Target: DUF177 domain-containing protein from Acidobacteriota

Target sequence: MIIELANIGPRPKAIDLIVRADDIDLDVDGTELKADVQFSGETVREDGKAHVRGTITAALTIDCTRCLEPIGESIEIAFDDIFVDPADAPSETEIAVDVEALDESIAEDGQVDLINVIREQILLALPEQRFCREDCKGLCPKCGSNRNLIDCKCEENEIDPRWAALKNFR

Starting binder: QLSDEEIREKFKEEYREEGMSFEEAIRFGRSIGAPPKNIEKIAKAINRYISLEKFLELVRRLRRQ

Every structure and binding outcome here is computed, and none has been measured.

## Design 1: position 50

Problem: What happens when the starting binder, our first baseline, has Ile50 changed to Val in the loop before helix 4?

Solution: Predicted binding is essentially unchanged. Ile50 rests against the target's Glu92, while the smaller Val hydrogen-bonds to that residue through its backbone. The extra carbon of Ile seems to matter little, and the baseline stays.

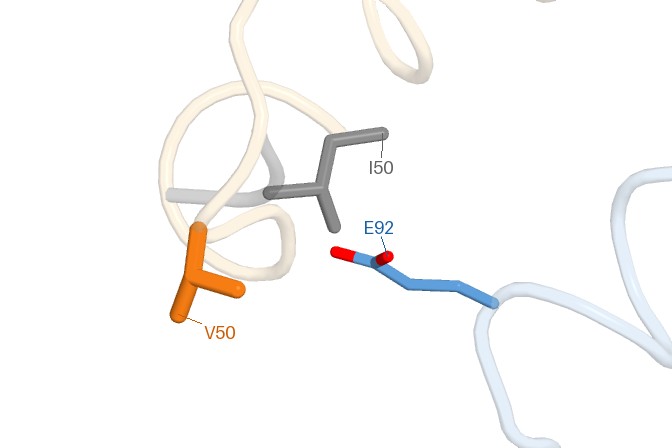
Ile50 to Val beside Glu92, with the old binder laid onto the new pose, the old side chain gray, the new one orange and the target blue. Here and below, any dashes link polar atoms that lie close in one sampled model; a bond that most other predictions lack is treated as absent in the text.

## Design 2: positions 41 and 50

Problem: How does the binder fare with Lys41 to Glu in helix 3, together with Ile50 to Tyr?

Solution: It is far less likely to bind, by the model, and has no reliable placement on the target. Lys41 normally lies against the target's Leu102 and forms a salt bridge with Asp103, so reversing its charge could turn attraction into repulsion. The bulky Tyr might also fit poorly beside Glu92. We cannot separate these effects, and both edits are dropped.

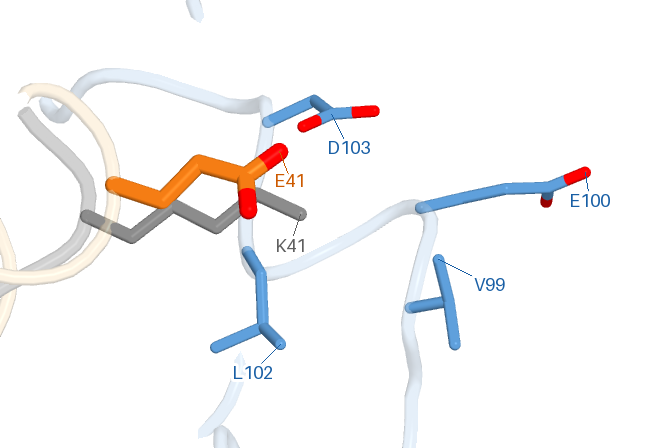
Lys41 to Glu, with the target's Val99, Glu100, Leu102 and Asp103.

## Design 3: positions 30 and 48

Problem: What follows from Arg30 to Tyr in helix 2 and Arg48 to Ser in helix 3?

Solution: The pair underperforms in silico and is discarded. Tyr30 still leans on the target's Glu128 but lacks Arg's hydrogen bonds to the backbone of Leu124 and Leu126. Arg48 covers the target's Leu102 and Ile106 and bonds to the backbone of Glu104, whereas Ser only grazes Ile95. Arg offers a long stem with hydrogen-bond donors at its tip, and losing that reach at either position could explain the decline.

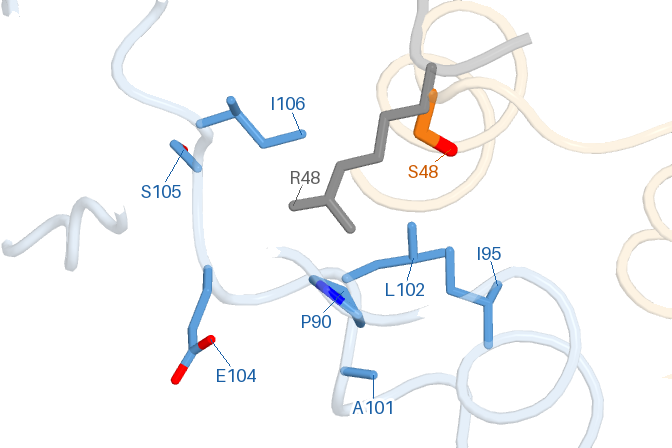
Arg48 to Ser, with target residues including Ile95, Leu102, Glu104 and Ile106.

## Design 4: positions 13 and 54

Problem: What is the effect of Glu13 to Arg in helix 1, combined with Lys54 to Ala in helix 4?

Solution: Predicted binding is stronger, and this becomes the baseline. Neither residue at 13 has a lasting contact, and Ala54 sits against the target's Glu92 just as Lys did. The binder's Arg30 even loses its bond to the target's Leu124. The contacts do not explain the gain, and neither edit can be credited alone.

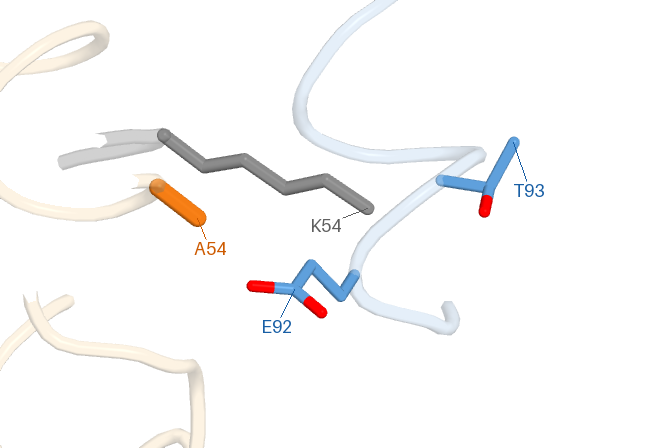
Lys54 to Ala, beside the target's Glu92 and Thr93.

## Design 5: positions 44 and 45

Problem: Where do Lys44 to Phe and Ala45 to Met, neighbors in helix 3, leave the binder?

Solution: The predicted effect is strongly negative, so neither is kept. Lys44 hydrogen-bonds to the target's Ser105 and the backbone of Asp103. Phe cannot make those bonds and merely brushes the surface. Met45 retains Ala's contact with the target's Leu102, but the binder's Leu58 loses its own. Missing hydrogen bonds, crowding around Leu102, or both may be responsible.

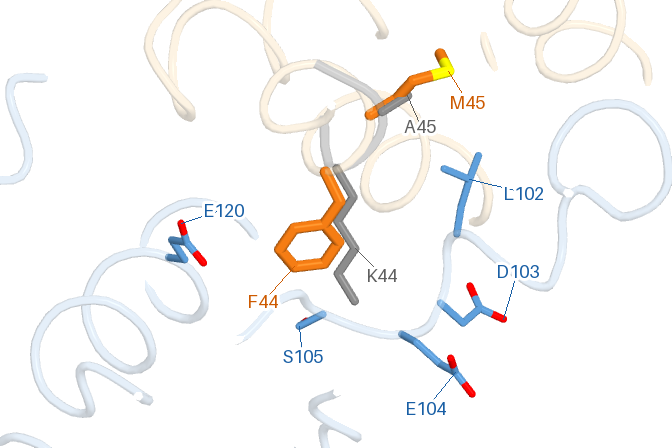
Lys44 to Phe and Ala45 to Met, with the target's Leu102 through Ser105 and Glu120.

## Design 6: positions 41 and 58

Problem: How does Lys41 to Leu, paired with Leu58 to Tyr in helix 4, compare with the baseline?

Solution: It comes out behind in the prediction and is set aside. In this baseline, Lys41 forms salt bridges with the target's Glu100 and Asp103 and lies along Val99 and Leu102. Uncharged Leu only touches Asp103. Tyr58 keeps the target's Val99 and Leu102 but loses Ile95. New contacts elsewhere, including a salt bridge from the binder's Lys44 to Asp81, apparently fail to compensate.

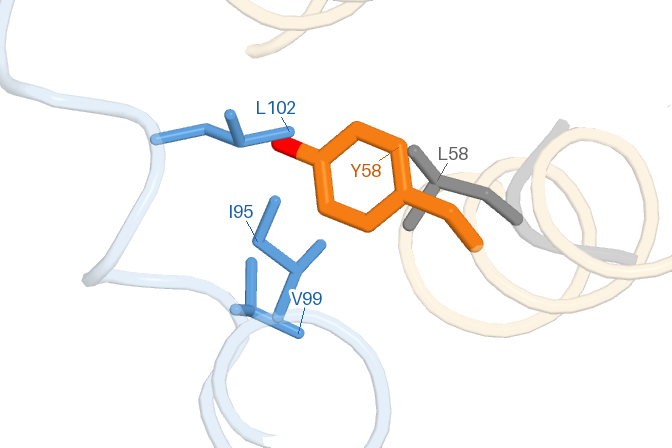
Leu58 to Tyr, with the target's Ile95, Val99 and Leu102.

## Design 7: position 22

Problem: What does Phe22 to Leu do in helix 2?

Solution: Predicted binding is much weaker, and Phe stays. Its ring lies on the target's Glu120 and Leu124, while Leu meets Glu120 and Leu123. In the binder's helix 3, Lys41 also loses the target's Leu102, and Lys44 its bond to Ser105. Both side chains are hydrophobic, so the ring's size and flat shape probably help seat the wider interface.

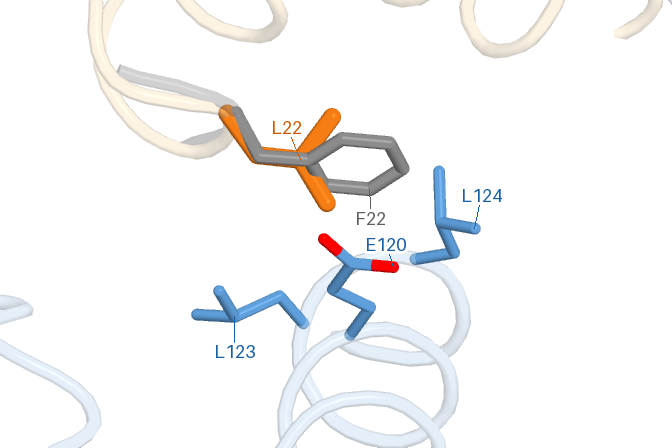
Phe22 to Leu, with the target's Glu120, Leu123 and Leu124.

## Design 8: position 44

Problem: What comes of Lys44 to Arg?

Solution: The predicted effect is neutral, and the baseline stands. Arg preserves the hydrogen bonds to the target's Ser105 and Asp103, adds one to the backbone of Leu102, and forms a salt bridge with Asp81. Either long, positive side chain seems to suit this polar spot, and extra contacts need not improve a prediction.

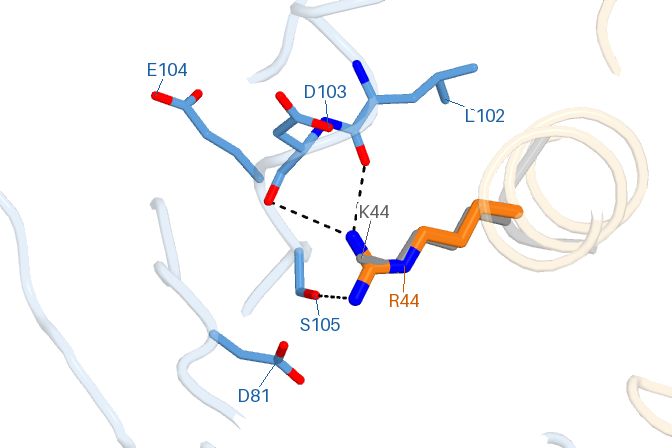
Lys44 to Arg, with the target's Asp81 and Leu102 through Ser105.

## Design 9: positions 29 and 30

Problem: How do Gly29 to Ala and Arg30 to Val play out in helix 2?

Solution: This design is less likely to bind, by the model, and is dropped. Position 29 has no stable target contact in either form. Val30 still meets the target's Glu128, but its side chain cannot hydrogen-bond to the backbone of Leu126 as Arg does. That loss is a plausible cause, although Ala29 could affect the binder's own packing.

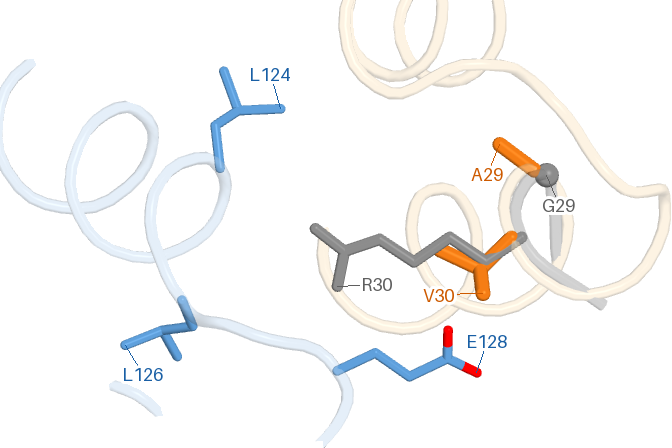
Arg30 to Val and Gly29 to Ala, with the target's Leu124, Leu126 and Glu128.

## Design 10: positions 22 and 30

Problem: What if Phe22 to Leu is combined with Arg30 to Ile?

Solution: The combination falls far behind in the prediction, with no trustworthy bound arrangement, and is discarded. It removes both the ring that covers the target's Leu124 and the side chain that bonds to Leu126. Leu22 alone already carries a large predicted cost, so Ile's share is unclear.

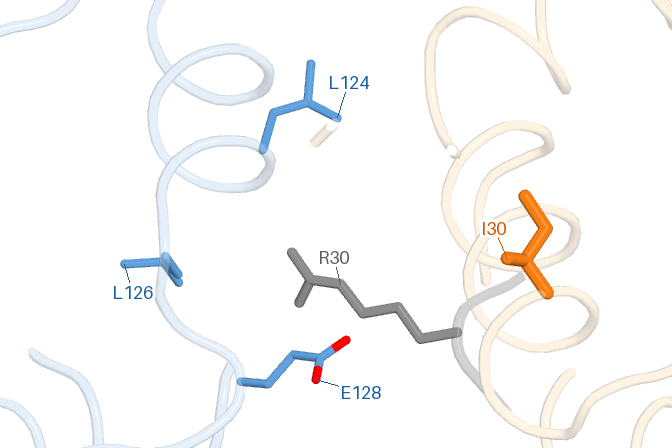
Arg30 to Ile near the target's Leu124, Leu126 and Glu128, with the variant laid onto the earlier design's pose.

## Design 11: position 49

Problem: What is the result of Tyr49 to Gly, in the loop after helix 3?

Solution: It outperforms the baseline in silico and replaces it. Neither residue holds a contact with the target. Elsewhere, the binder's Lys44 gains the target's Leu102 and Glu57 gains Ala96, while Ile50 leaves Glu92. Gly permits backbone angles that other residues disfavor, which may let the flanking helices settle differently.

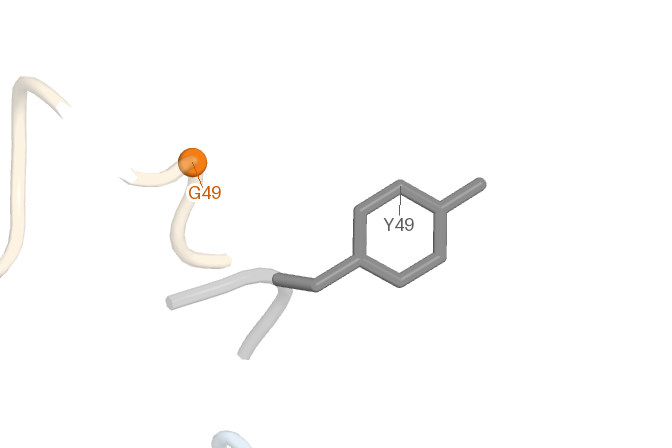
Tyr49 to Gly, with the old binder laid onto the new pose and no target residue close enough to draw.

## Design 12: position 62

Problem: What about Leu62 to Phe, near the end of helix 4?

Solution: The predicted effect is negative, so Leu remains. Both side chains rest on the target's Val99, but with Phe the binder's Lys44 and Arg48 lose their packing against Leu102, despite small additions elsewhere. The larger ring may nudge the binder out of its fit.

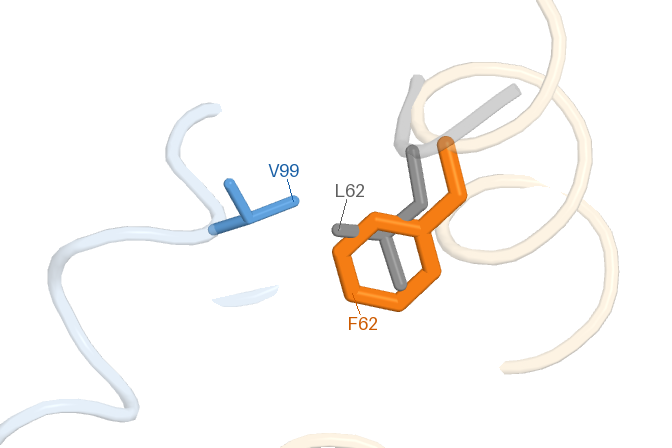
Leu62 to Phe, beside the target's Val99.

## Design 13: positions 4 and 23

Problem: How does the binder respond to Asp4 to Glu in helix 1 and Glu23 to Pro early in helix 2?

Solution: It is more likely to bind, by the model, and both edits enter the baseline. Position 4 makes no regular target contact. Glu23 touches the target's Val28 and Leu123, and Pro keeps only Leu123. Pro often fits a helix's first turn, and here it removes a negative charge near the target's Asp27. Either feature might help, but the contribution of Glu4 is unknown.

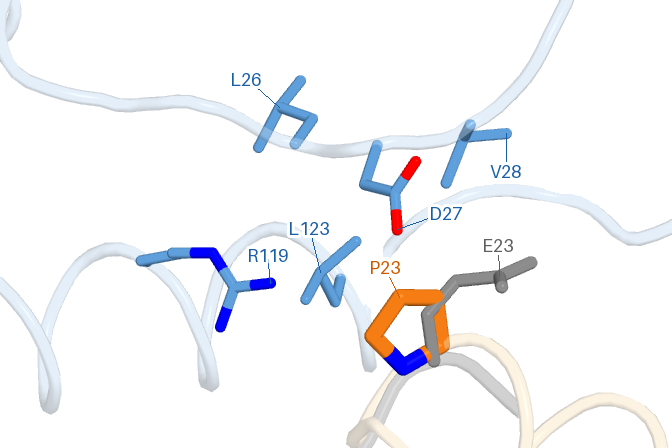
Glu23 to Pro, with the target's Leu26, Asp27, Val28, Arg119 and Leu123.

## Design 14: position 30

Problem: What does Arg30 to Lys do on its own?

Solution: Predicted binding weakens, and Arg is retained. Lys only skims the target's Leu126, Pro127 and Glu128, losing the backbone hydrogen bond and the firm packing. Since the charge is unchanged, Arg's reach and broad hydrogen-bonding tip probably matter, which also fits the designs containing Tyr, Val and Ile here.

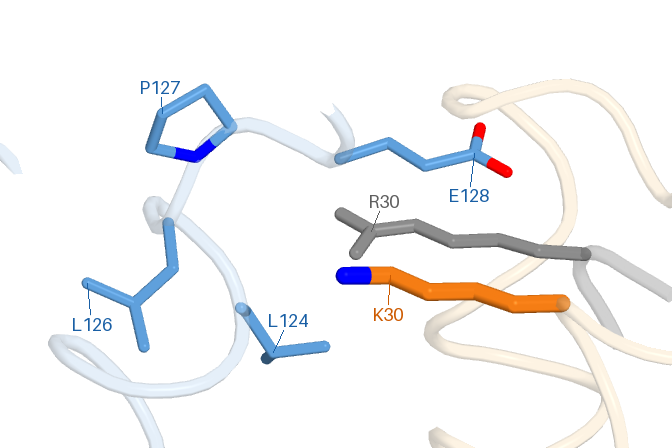
Arg30 to Lys, with the target's Leu124, Leu126, Pro127 and Glu128.

## Design 15: position 59

Problem: How does Val59 to Ile in helix 4 affect the binder?

Solution: The two designs perform alike in silico, and Val stays. Neither side chain engages the target consistently, so one added carbon presumably has little to act on.

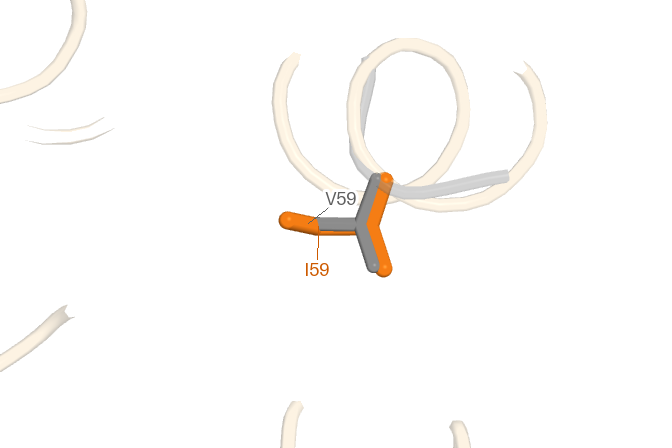
Val59 to Ile, with no target residue close enough to draw.

## Design 16: position 43

Problem: What follows from Ala43 to Val in helix 3?

Solution: It comes out level in the prediction and is not adopted. Position 43 has no persistent target contact. The binder's Pro23 picks up the target's Asp27 and Val28, and Arg48 picks up Leu102, while Arg61 loses Val99. These shifts bring no evident net benefit.

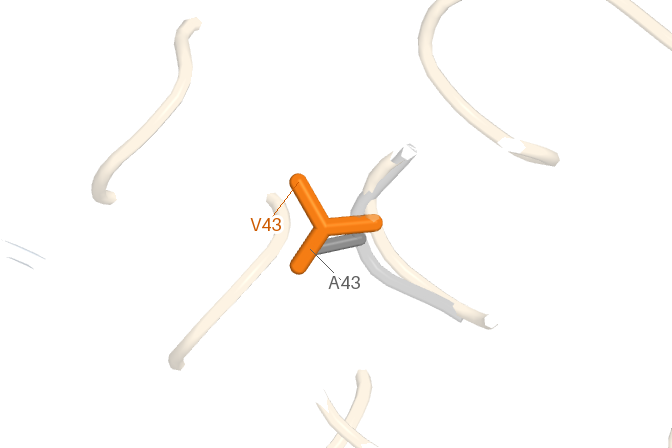
Ala43 to Val, with no target residue near enough to show.

## Design 17: position 15

Problem: What is the effect of Tyr15 to Arg, in the loop after helix 1?

Solution: The predicted effect is positive, making this the baseline. Neither residue makes a sustained target contact, though the binder's Arg48 gains the target's Leu102 and Arg61 loses Val99. Those shifts also occur in design 16, so they hardly explain the gain. Added positive charge might favor this acidic target from a distance.

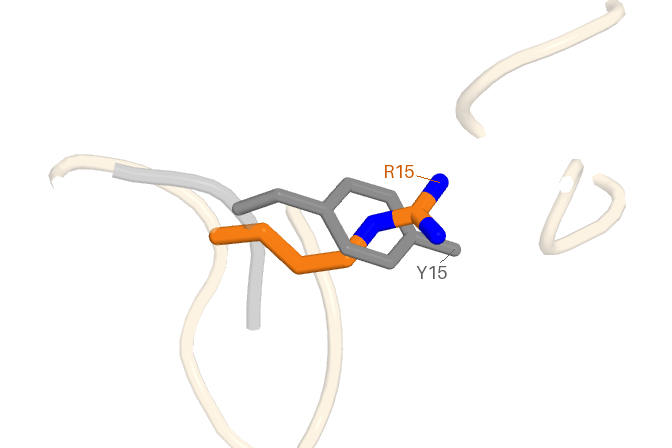
Tyr15 to Arg, with no target residue within drawing range.

## Design 18: position 43

Problem: How does Ala43 to Val fare with Arg15 in place?

Solution: Predicted binding again holds steady, and Ala stays. Val43 still has no lasting target contact, though the binder's Ile50 now touches the target's Glu92 and Ile95. This position seems to tolerate either small hydrophobic residue.

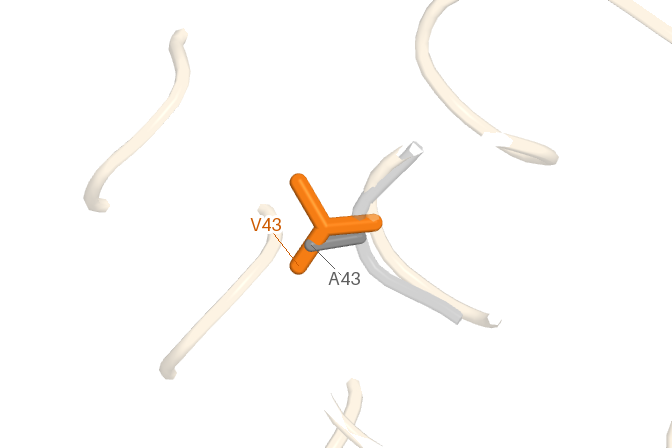
Ala43 to Val in the Arg15 binder, with no target residue close enough to draw.

## What the predictions favor

The best overall is design 17, which is far more likely to bind than the starting binder, by the model, and has a confidently predicted interface. It carries Asp4 to Glu, Glu13 to Arg, Tyr15 to Arg, Glu23 to Pro, Tyr49 to Gly and Lys54 to Ala.

Final binder: QLSEEEIREKFKRERREEGMSFPEAIRFGRSIGAPPKNIEKIAKAINRGISLEAFLELVRRLRRQ

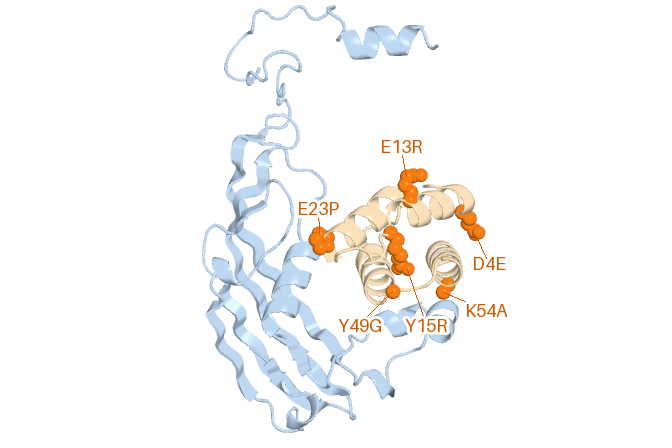
The whole final complex, with the target pale blue, the binder pale orange and the changed side chains as orange spheres.

The predictions favor covering two hydrophobic patches on the target. The binder's Phe22, Pro23 and Ile26 cover the one at Leu123 and Leu124, where position 22 prefers its aromatic ring. The binder's Ala45, Leu58 and Leu62 cover the one at Val99 and Leu102, and no design with a bulkier residue at these positions keeps pace.

Around the patches, the model favors long, positive side chains. The binder's Arg30 bonds to the backbone of the target's Leu126, Lys41 pairs with Asp103, Lys or Arg at 44 reaches Ser105, and Arg48 spans Leu102, Glu104 and Ile106. The evidence for 41 and 48 comes only from paired edits.

The clearest edits to avoid are Leu at 22, Lys at 30 and Phe at 62, with further caution about removing positive charge at 41, 44 or 48. The predicted gains come with these anchors intact, from Gly49, Arg15 and the paired edits that bring in Ala54 and Pro23.